The target was a type II toxin-antitoxin system PemK/MazF family toxin from Actinomycetes.

Target sequence: MRQIYKVPLDKVRPVLVLTRSGARRILKYVTVAPIVSTSSGRLSELKVGKSNGLGGDAYVSLDNVQTIEARLLDKPIGSLSEEQEKELARKITLAYDLEIFEDNS

Starting nanobody, numbered sequentially along the chain: QVKLEESGGGSVQAGGSLRLSCAASGHTDSIYGMGWFRQVPGKEREGVARIYNKGGYAWYADSVRDRFTISQDNAKNTVYLQMNSLKLEDTAIYYCTLDIDSGDVDPEDNNVWGQGTQVTVSS

Predicted starting complex, target first:
């Protein structure tokens, strides 16, 4: 399950790690999505909350992803649920207009 | 309780320099990081620079990265923002802010804000 961290940016902010777990320990930089307390109403948001280690309702913003140094990922504060992982995949597909084609027919 | 005392603002011609200071007092043992946001009237507040106690890591907005330097005192309760090569677009109210490690995991955690200091850059 993808982990959530507090990271030192313009202030301490919670973020969801998007970079695949196998690459995190190799790459100097990782991609994260910021978690904010106010919904923008966009399709590119994933709802998270107390079950994920946060103090209340919050939203992962897939429109504002950024690259940070991997060393800033110290101690996780929580993780996504299995259902949130499935929803994240759908939201990424929508946010970046992606398609998945099977080429075996 | 933590209080912030800000100083060092004012007016300067473009290309000039200013140095902002922010001193924290009170229950300061939980301070995680200190820095500045700024606000141009009619626009949203934006982060400028922030320094974190652990490891001395400093964050800068792209618009100021090569011109502004944030540093901290030996006591780590006072931070300074050296602003060089000031431009007209740096005109704003500058707010000293800090993060407190409260143990809470809220996205809008315990941020303390100063009263704000006007910086005016003229041509």
């Amino acid at each position: 399950m993808r982990q959530i961290y507090k990271v030192p940016l313009d202030k301490v902010r919670p973020v969801l790690v998007l970079t695949r777990s196998g690459a995190r320990r190799i790459l100097k930089y990782v991609t994260v999505a910021p978690i904010v307390s106010t919904s923008s109403g966009r399709l590119s948001e994933l709802k998270v909350g107390k079950s994920n280690g946060l103090g209340g309702d919050a939203y992962v913003s897939l429109d504002n992803v950024q690259t940070i140094e991997a060393r800033l990922l110290d101690k996780p504060i929580g993780s996504l649920s299995e259902e949130q992982e499935k929803e994240l995949a759908r939201k990424i597909t929508l946010a970046y207009d992606l398609e998945i084609f099977e080429d075996n027919s | 309780q933590v209080k912030l005392e800000e100083s060092g603002g004012g007016s300067v011609q473009a290309g000039g320099s200013l140095r902002l200071s922010c001193a924290a007092s009170g229950h300061t043992d939980s301070i995680y990081g200190m820095g500045w946001f700024r606000q141009v009237p009619g626009k949203e507040r934006e982060g400028v620079a922030r320094i974190y106690n652990k490891g001395g890591y400093a964050w800068y907005a792209d618009s100021v990265r090569d011109r502004f330097t944030i540093s901290q005192d030996n006591a780590k309760n006072t931070v300074y923002l050296q602003m060089n090569s000031l431009k007209l677009e740096d005109t704003a109210i500058y707010y000293c802010t800090l993060d407190i490690d409260s143990g809470d995991v809220d996205p809008e955690d315990n941020n303390v804000w100063g009263q704000g200091t006007q910086v005016t850059v003229s041509s």

All structures and binding outcomes described here were computed, and none was measured.

## Candidate 1

Mutating the binder's tyrosine 52 to phenylalanine, aspartate 104 to glutamate and aspartate 109 to asparagine put the design behind the starting sequence in the prediction. No reliable binding arrangement emerged. In CDR2, Tyr52 had rested against target Pro8, Lys11 and Val12 and hydrogen-bonded to the backbone of Leu9, Lys11 and Val12. Neither CDR3 aspartate had made a stable contact, so losing the tyrosine hydroxyl was the likeliest cause, though it was not tested alone.

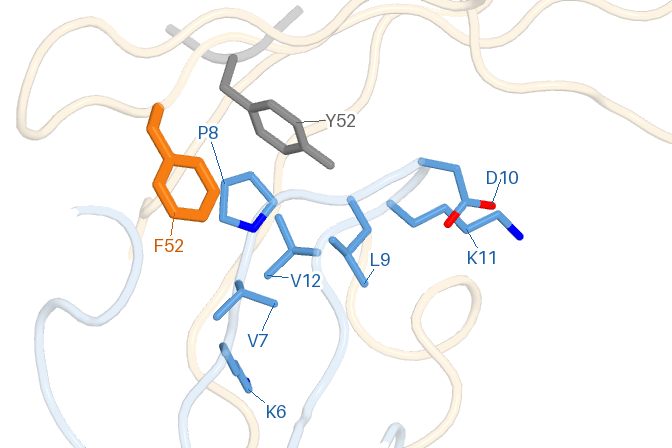
Tyrosine 52 to phenylalanine beside target residues Lys6 to Val12, with the old side chain in gray, the new one in orange and the target in blue. These views use one predicted model apiece and draw its polar contacts as dashes; the text counts only contacts that most of the models share.

## Candidate 2

With tyrosine 52 changed to tryptophan and valine 105 to isoleucine, the modelled interface deteriorated. The complex could not be placed with confidence. Tryptophan is larger than tyrosine and lacks its hydroxyl, while isoleucine enlarged a CDR3 residue that had lain against target Lys6 and Ile77 and shared a backbone hydrogen bond with target Gly55. Either could have disturbed the fit.

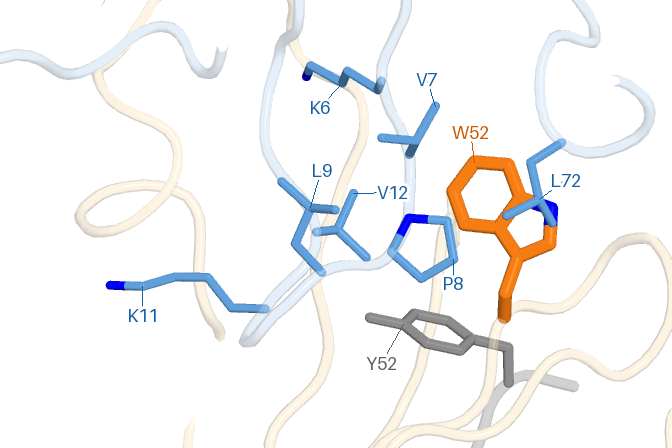
Tyrosine 52 to tryptophan, with target residues including Pro8, Leu9, Lys11 and Val12.

## Candidate 3

Threonine 28 to isoleucine, asparagine 53 to proline and isoleucine 100 to lysine together came out ahead in the prediction. These positions, one in each CDR, had no lasting target contact before or after. Tyr52 even lost its hydrogen bond to target Lys11 and its packing against Val12, and Val105 lost contact with target Lys6. The contacts did not explain the gain, though proline may have stiffened CDR2. This candidate became the parent sequence.

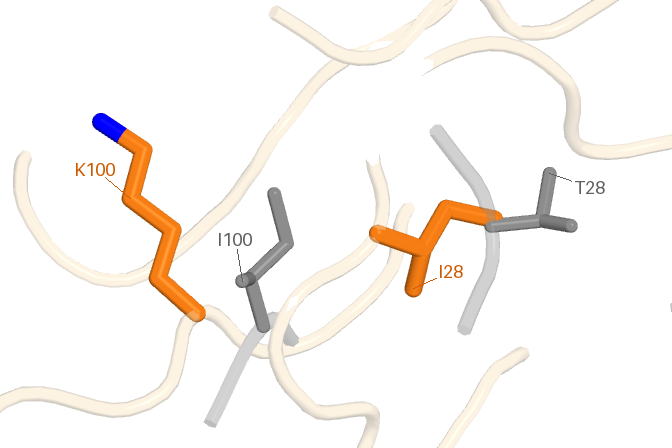
Threonine 28 to isoleucine and isoleucine 100 to lysine, with no target residue near enough to draw.

## Candidate 4

Glycine 55 to asparagine, combined with aspartate 99 to arginine, came out far behind the parent sequence in the prediction. No dependable pose remained. The binder's Gly55 had made no consistent contact, but Asp99 in CDR3 had touched target Val12 and hydrogen-bonded to its backbone. A long, positive side chain near target Lys11 and Arg13 was plausibly the more damaging change.

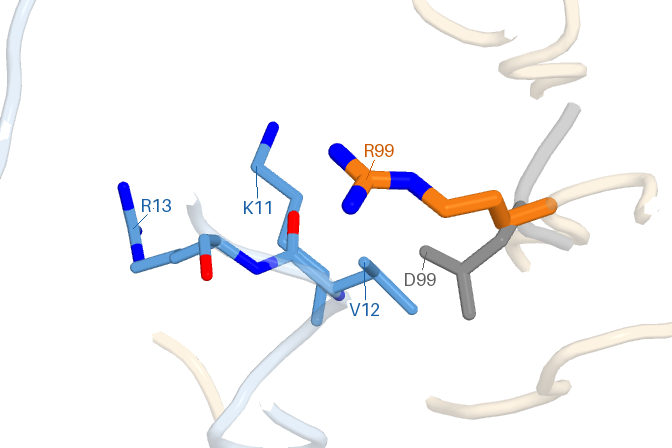
Aspartate 99 to arginine, overlaid on the parent's pose near target Lys11, Val12 and Arg13.

## Candidate 5

The mutations were tyrosine 52 to lysine and glycine 103 to lysine, and the modelled interface deteriorated sharply. The binder's placement became uncertain. Lysine offered neither the ring that had met target Pro8 nor the hydroxyl suited to the backbone of Leu9 and Val12. In CDR3, Gly103 had formed a main-chain hydrogen bond with target Gly55, a close approach that a long side chain might hinder.

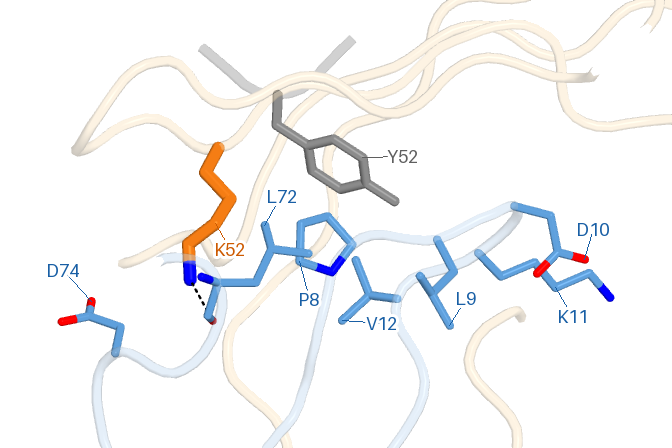
Tyrosine 52 to lysine, with target residues including Pro8 to Val12, Leu72 and Asp74.

## Candidate 6

Serine 102 to phenylalanine, on its own, left the design far behind in the prediction. This CDR3 serine had been linked to target Lys6 by a hydrogen bond involving the backbone, and the variant had no trustworthy pose. A bulky, nonpolar ring apparently did not suit this part of the loop.

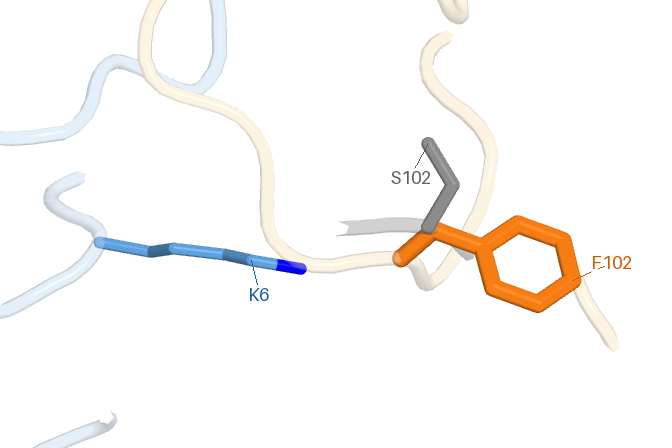
Serine 102 to phenylalanine, overlaid on the parent's pose beside target Lys6.

## Candidate 7

When arginine 50 was mutated to histidine and glutamate 108 to aspartate, the modelled interface deteriorated severely. No convincing complex formed. Arg50 in CDR2 had lain along target Asp10 and Lys11 and hydrogen-bonded to the Asp10 backbone, whereas Glu108 in CDR3 had only grazed Lys11. Histidine, shorter and mostly uncharged, probably could not stand in for arginine.

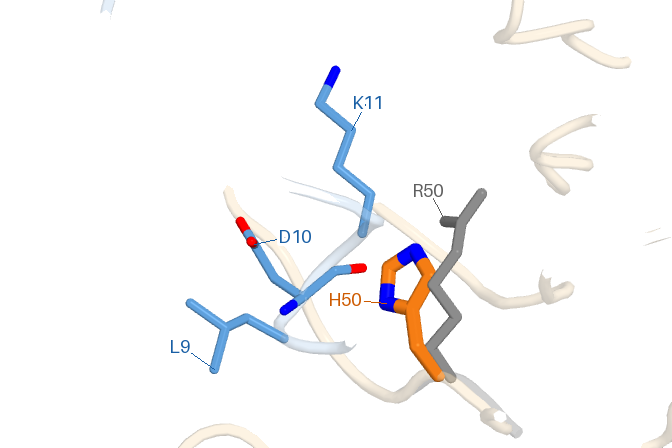
Arginine 50 to histidine, overlaid on the parent's pose near target Leu9, Asp10 and Lys11.

## Candidate 8

Glycine 55 to phenylalanine came out ahead in the prediction. Where the CDR2 glycine had contributed no regular contact, the ring settled against target Pro8 and the helical residue Leu72, and a backbone hydrogen bond formed with Arg71. Covering this nonpolar patch probably accounted for the gain.

Nearby, Tyr52 gained packing with target Leu9 and Tyr57 bonded to the Pro8 backbone. Val105 traded target Leu54 for Lys6, and Arg50 stopped packing against Asp10. The mutation was carried forward.

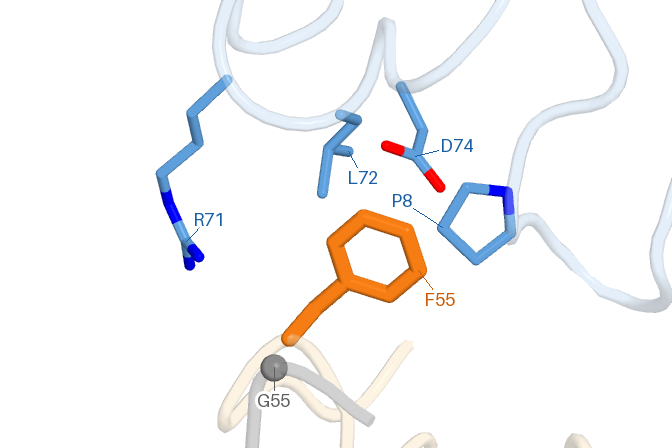
Glycine 55 to phenylalanine, with target Pro8, Arg71, Leu72 and Asp74.

## Candidate 9

Changing arginine 50 to glutamine made the modelled interface deteriorate. Glutamine touched target Asp10 in place of Lys11, and Tyr57 lost its bond to the Pro8 backbone. The binder's Asp99 gained contact with Lys11 and its Asp101 formed a salt bridge with target Lys6, but these did not compensate. Arginine's length and positive charge seemed to matter beside the acidic Asp10.

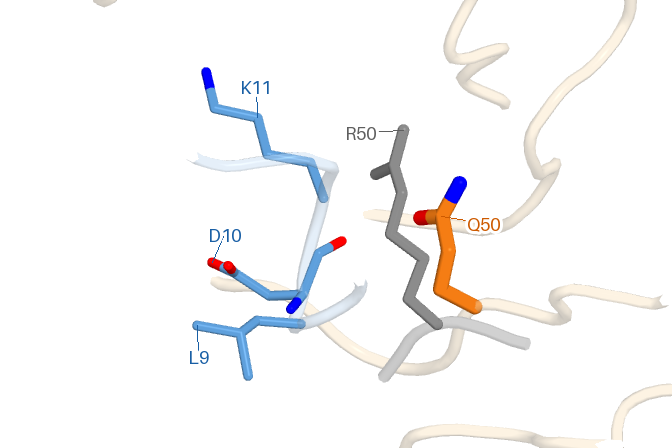
Arginine 50 to glutamine, with target Leu9, Asp10 and Lys11.

## Candidate 10

Serine 30 to asparagine came out about level with the parent sequence in the prediction. Neither polar side chain engaged the target from this CDR1 position, and a new contact between binder Asn111 and target Lys11 brought no clear benefit. The parent sequence was retained.

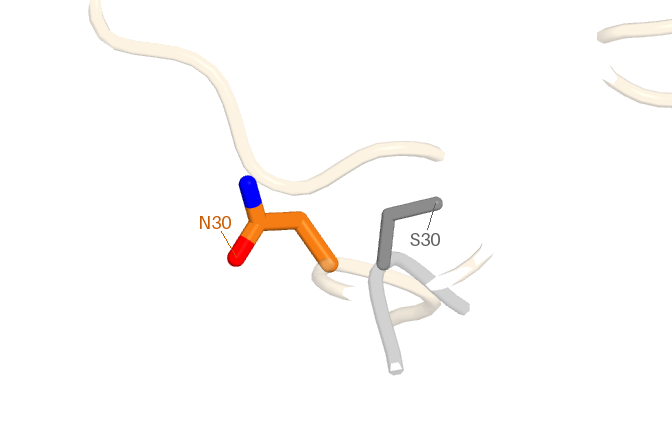
Serine 30 to asparagine, with no target residue within drawing range.

## Candidate 11

Phenylalanine 55 to tyrosine, paired with valine 105 to leucine, fell behind in the prediction. Tyr55 reproduced the phenylalanine's contacts. Leu105 kept target Ile77 and reached Leu54, but gave up Lys6 and the backbone bond to target Gly55, while binder Pro107 lost target Val36, Ser37 and Ala58. This pattern suggested that the larger leucine had displaced CDR3, although an effect of the tyrosine could not be excluded.

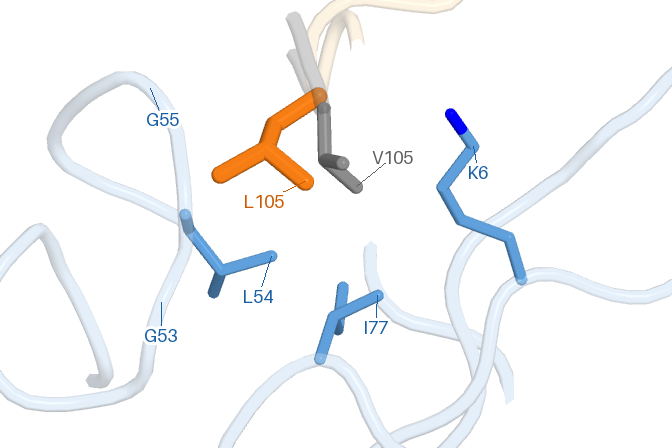
Valine 105 to leucine, with target Lys6, Gly53, Leu54, Gly55 and Ile77.

## Candidate 12

After the single mutation of tryptophan 59 to arginine, the modelled interface deteriorated greatly. The CDR2 tryptophan had covered Leu9 and Asp10 in a target loop, and without it no reliable pose was found. Although arginine could in principle pair with Asp10, the site appeared to need a broad, hydrophobic ring more than another charge.

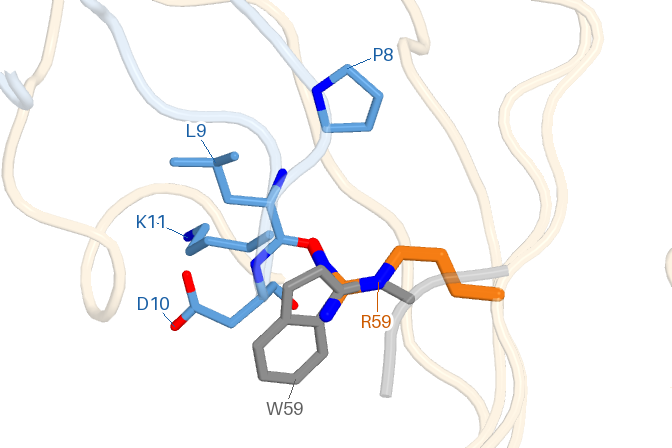
Tryptophan 59 to arginine, with target Pro8, Leu9, Asp10 and Lys11.

## Candidate 13

Arginine 50 to glutamate came out far behind in the prediction. The parent's arginine had rested on target Lys11, whereas the variant could not be positioned reliably. Repulsion from the adjacent Asp10 may have outweighed any attraction to Lys11, which would fit the milder setback with neutral glutamine.

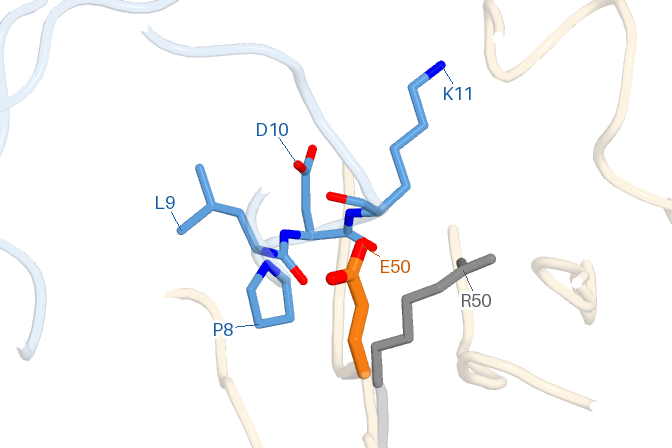
Arginine 50 to glutamate, overlaid on the parent's pose near target Pro8 to Lys11.

## Candidate 14

With glycine 56 to aspartate and glutamate 108 to aspartate, the modelled interface improved. Position 56 in CDR2 only brushed target Arg71 before and after, though its new charge complemented that residue. Glu108 had made marginal contact with target Ser37, while the shorter Asp108 sat against it and formed a hydrogen bond. Tyr57 lost its bond to the Pro8 backbone.

The gain could not be assigned to either mutation, and both entered the parent sequence. Tolerance of Asp108 here also pointed to His50 as the problem in candidate 7.

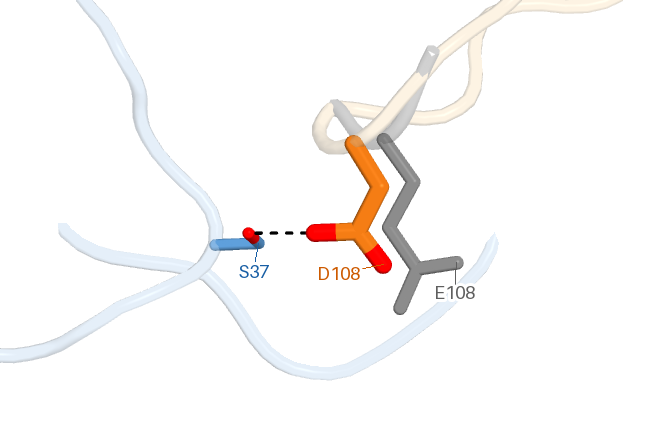
Glutamate 108 to aspartate beside target Ser37.

## Candidate 15

Aspartate 104 to serine left the modelled interface essentially unchanged. The aspartate had lacked a persistent contact, and serine only skimmed target Gly53, Leu54 and Gly55. A salt bridge appeared between binder Asp101 and target Lys6 without a net advantage, and the mutation was not kept.

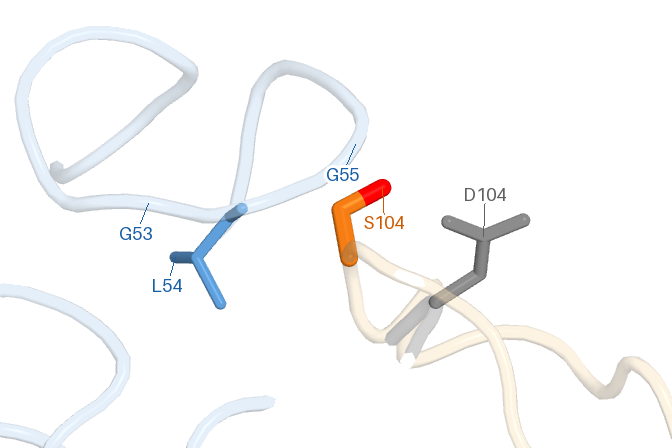
Aspartate 104 to serine, with target Gly53, Leu54 and Gly55.

## Candidate 16

Serine 30 to asparagine and asparagine 111 to leucine together came out behind in the prediction. Position 30 again stayed clear of the target. Leu111 in CDR3 pressed against target Lys11, which asparagine had only grazed. Arg50 shifted from Lys11 to Asp10, framework Phe37 lost Asp10, and Tyr52 lost its bond to the Val12 backbone, although Val105 gained target Ser37 and Ala58. Since Asn30 had been neutral in an earlier parent, leucine probably unsettled the contacts around Lys11.

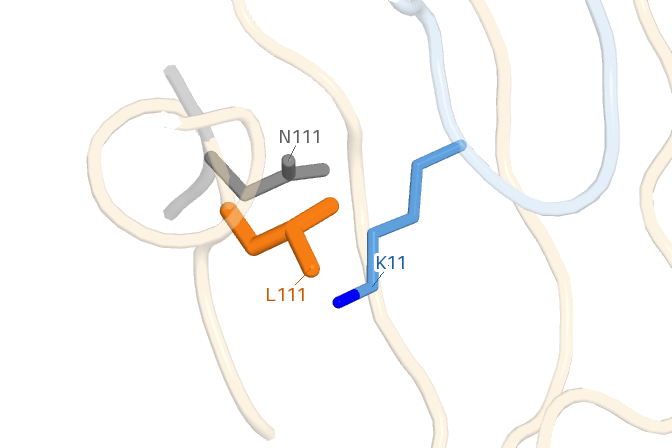
Asparagine 111 to leucine beside target Lys11.

## Candidate 17

The design carrying serine 102 to glutamate and asparagine 111 to glutamate came out ahead in the prediction. The old residues had lightly touched target Lys6 and Lys11, respectively, and neither glutamate held a stable contact. Binder Asp101 gained a salt bridge and a backbone hydrogen bond with Lys6, while Val105 lost its bond to target Gly55. Extra negative charge near these lysines may have helped, but the two contributions were not separated. Both mutations were carried forward.

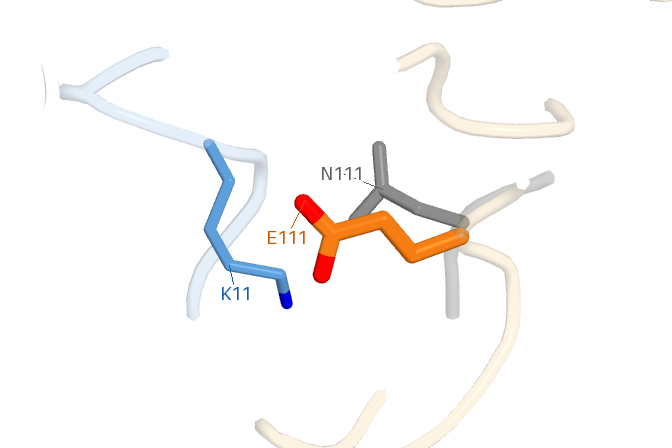
Asparagine 111 to glutamate near target Lys11.

## Candidate 18

On mutation of aspartate 99 to glycine and glutamate 111 back to asparagine, the modelled interface deteriorated. Glycine lost the aspartate's packing against target Lys11 and Val12 and its bond to the Val12 backbone, and Asn111 made only slight contact with Lys11. Binder Asp56 gained a backbone bond with target Arg71, but Arg50 and Asp101 lost theirs with Asp10 and Lys6, and Tyr32 parted from Lys6. Removing Asp99 was the more direct explanation, though both mutations removed negative charge.

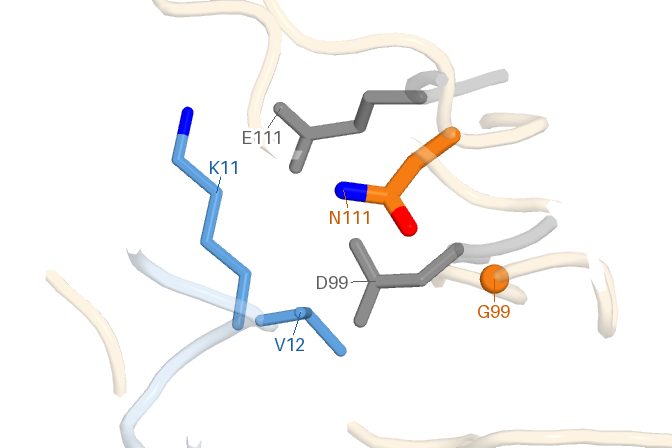
Aspartate 99 to glycine and glutamate 111 to asparagine, with target Lys11 and Val12.

## Final design and target preferences

Candidate 17 was the best overall and came out far ahead of the starting nanobody in the prediction. It carried Ile28, Pro53, Phe55, Asp56, Lys100, Glu102, Asp108 and Glu111.

Final sequence: QVKLEESGGGSVQAGGSLRLSCAASGHIDSIYGMGWFRQVPGKEREGVARIYPKFDYAWYADSVRDRFTISQDNAKNTVYLQMNSLKLEDTAIYYCTLDKDEGDVDPDDNEVWGQGTQVTVSS

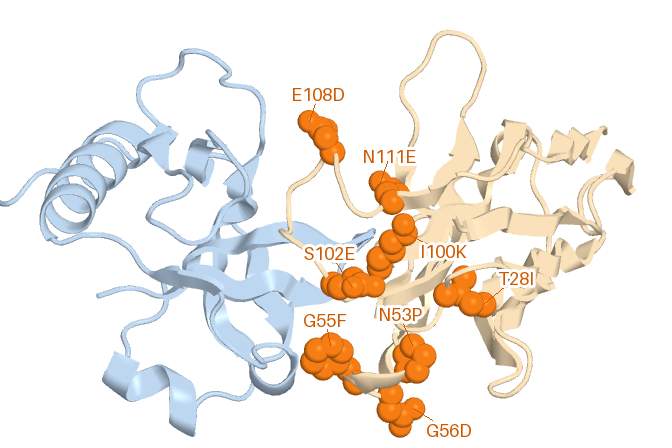
The whole final complex, with the target in pale blue, the binder in pale orange and side chains that differ from the start as orange spheres.

The predictions favored a binder built around the target segment from Lys6 to Pro14. Aromatic side chains covered its nonpolar surfaces: Phe55 and Tyr57 at target Pro8 and Leu72, Trp59 at Leu9 and Asp10, Phe37 at Asp10 and Lys11, and Tyr32 at Lys6 and Val12. Its exposed backbone was met by hydrogen bonds from Tyr52, Arg50 and Asp99, and every candidate that replaced one of these fell behind.

In CDR3, the predictions favored acidic residues, with Asp101 pairing with target Lys6 and Asp108 bonding to Ser37, alongside a compact Val105 and Pro107 near target Pro14. At the edge of the site, binder Lys54 paired with target Asp74.

The clearest changes to avoid, each modelled alone, were glutamine or glutamate at binder position 50, arginine at 59 and phenylalanine at 102. Combined mutations argued less firmly against replacing Tyr52 or Asp99, enlarging Val105, or placing leucine at 111.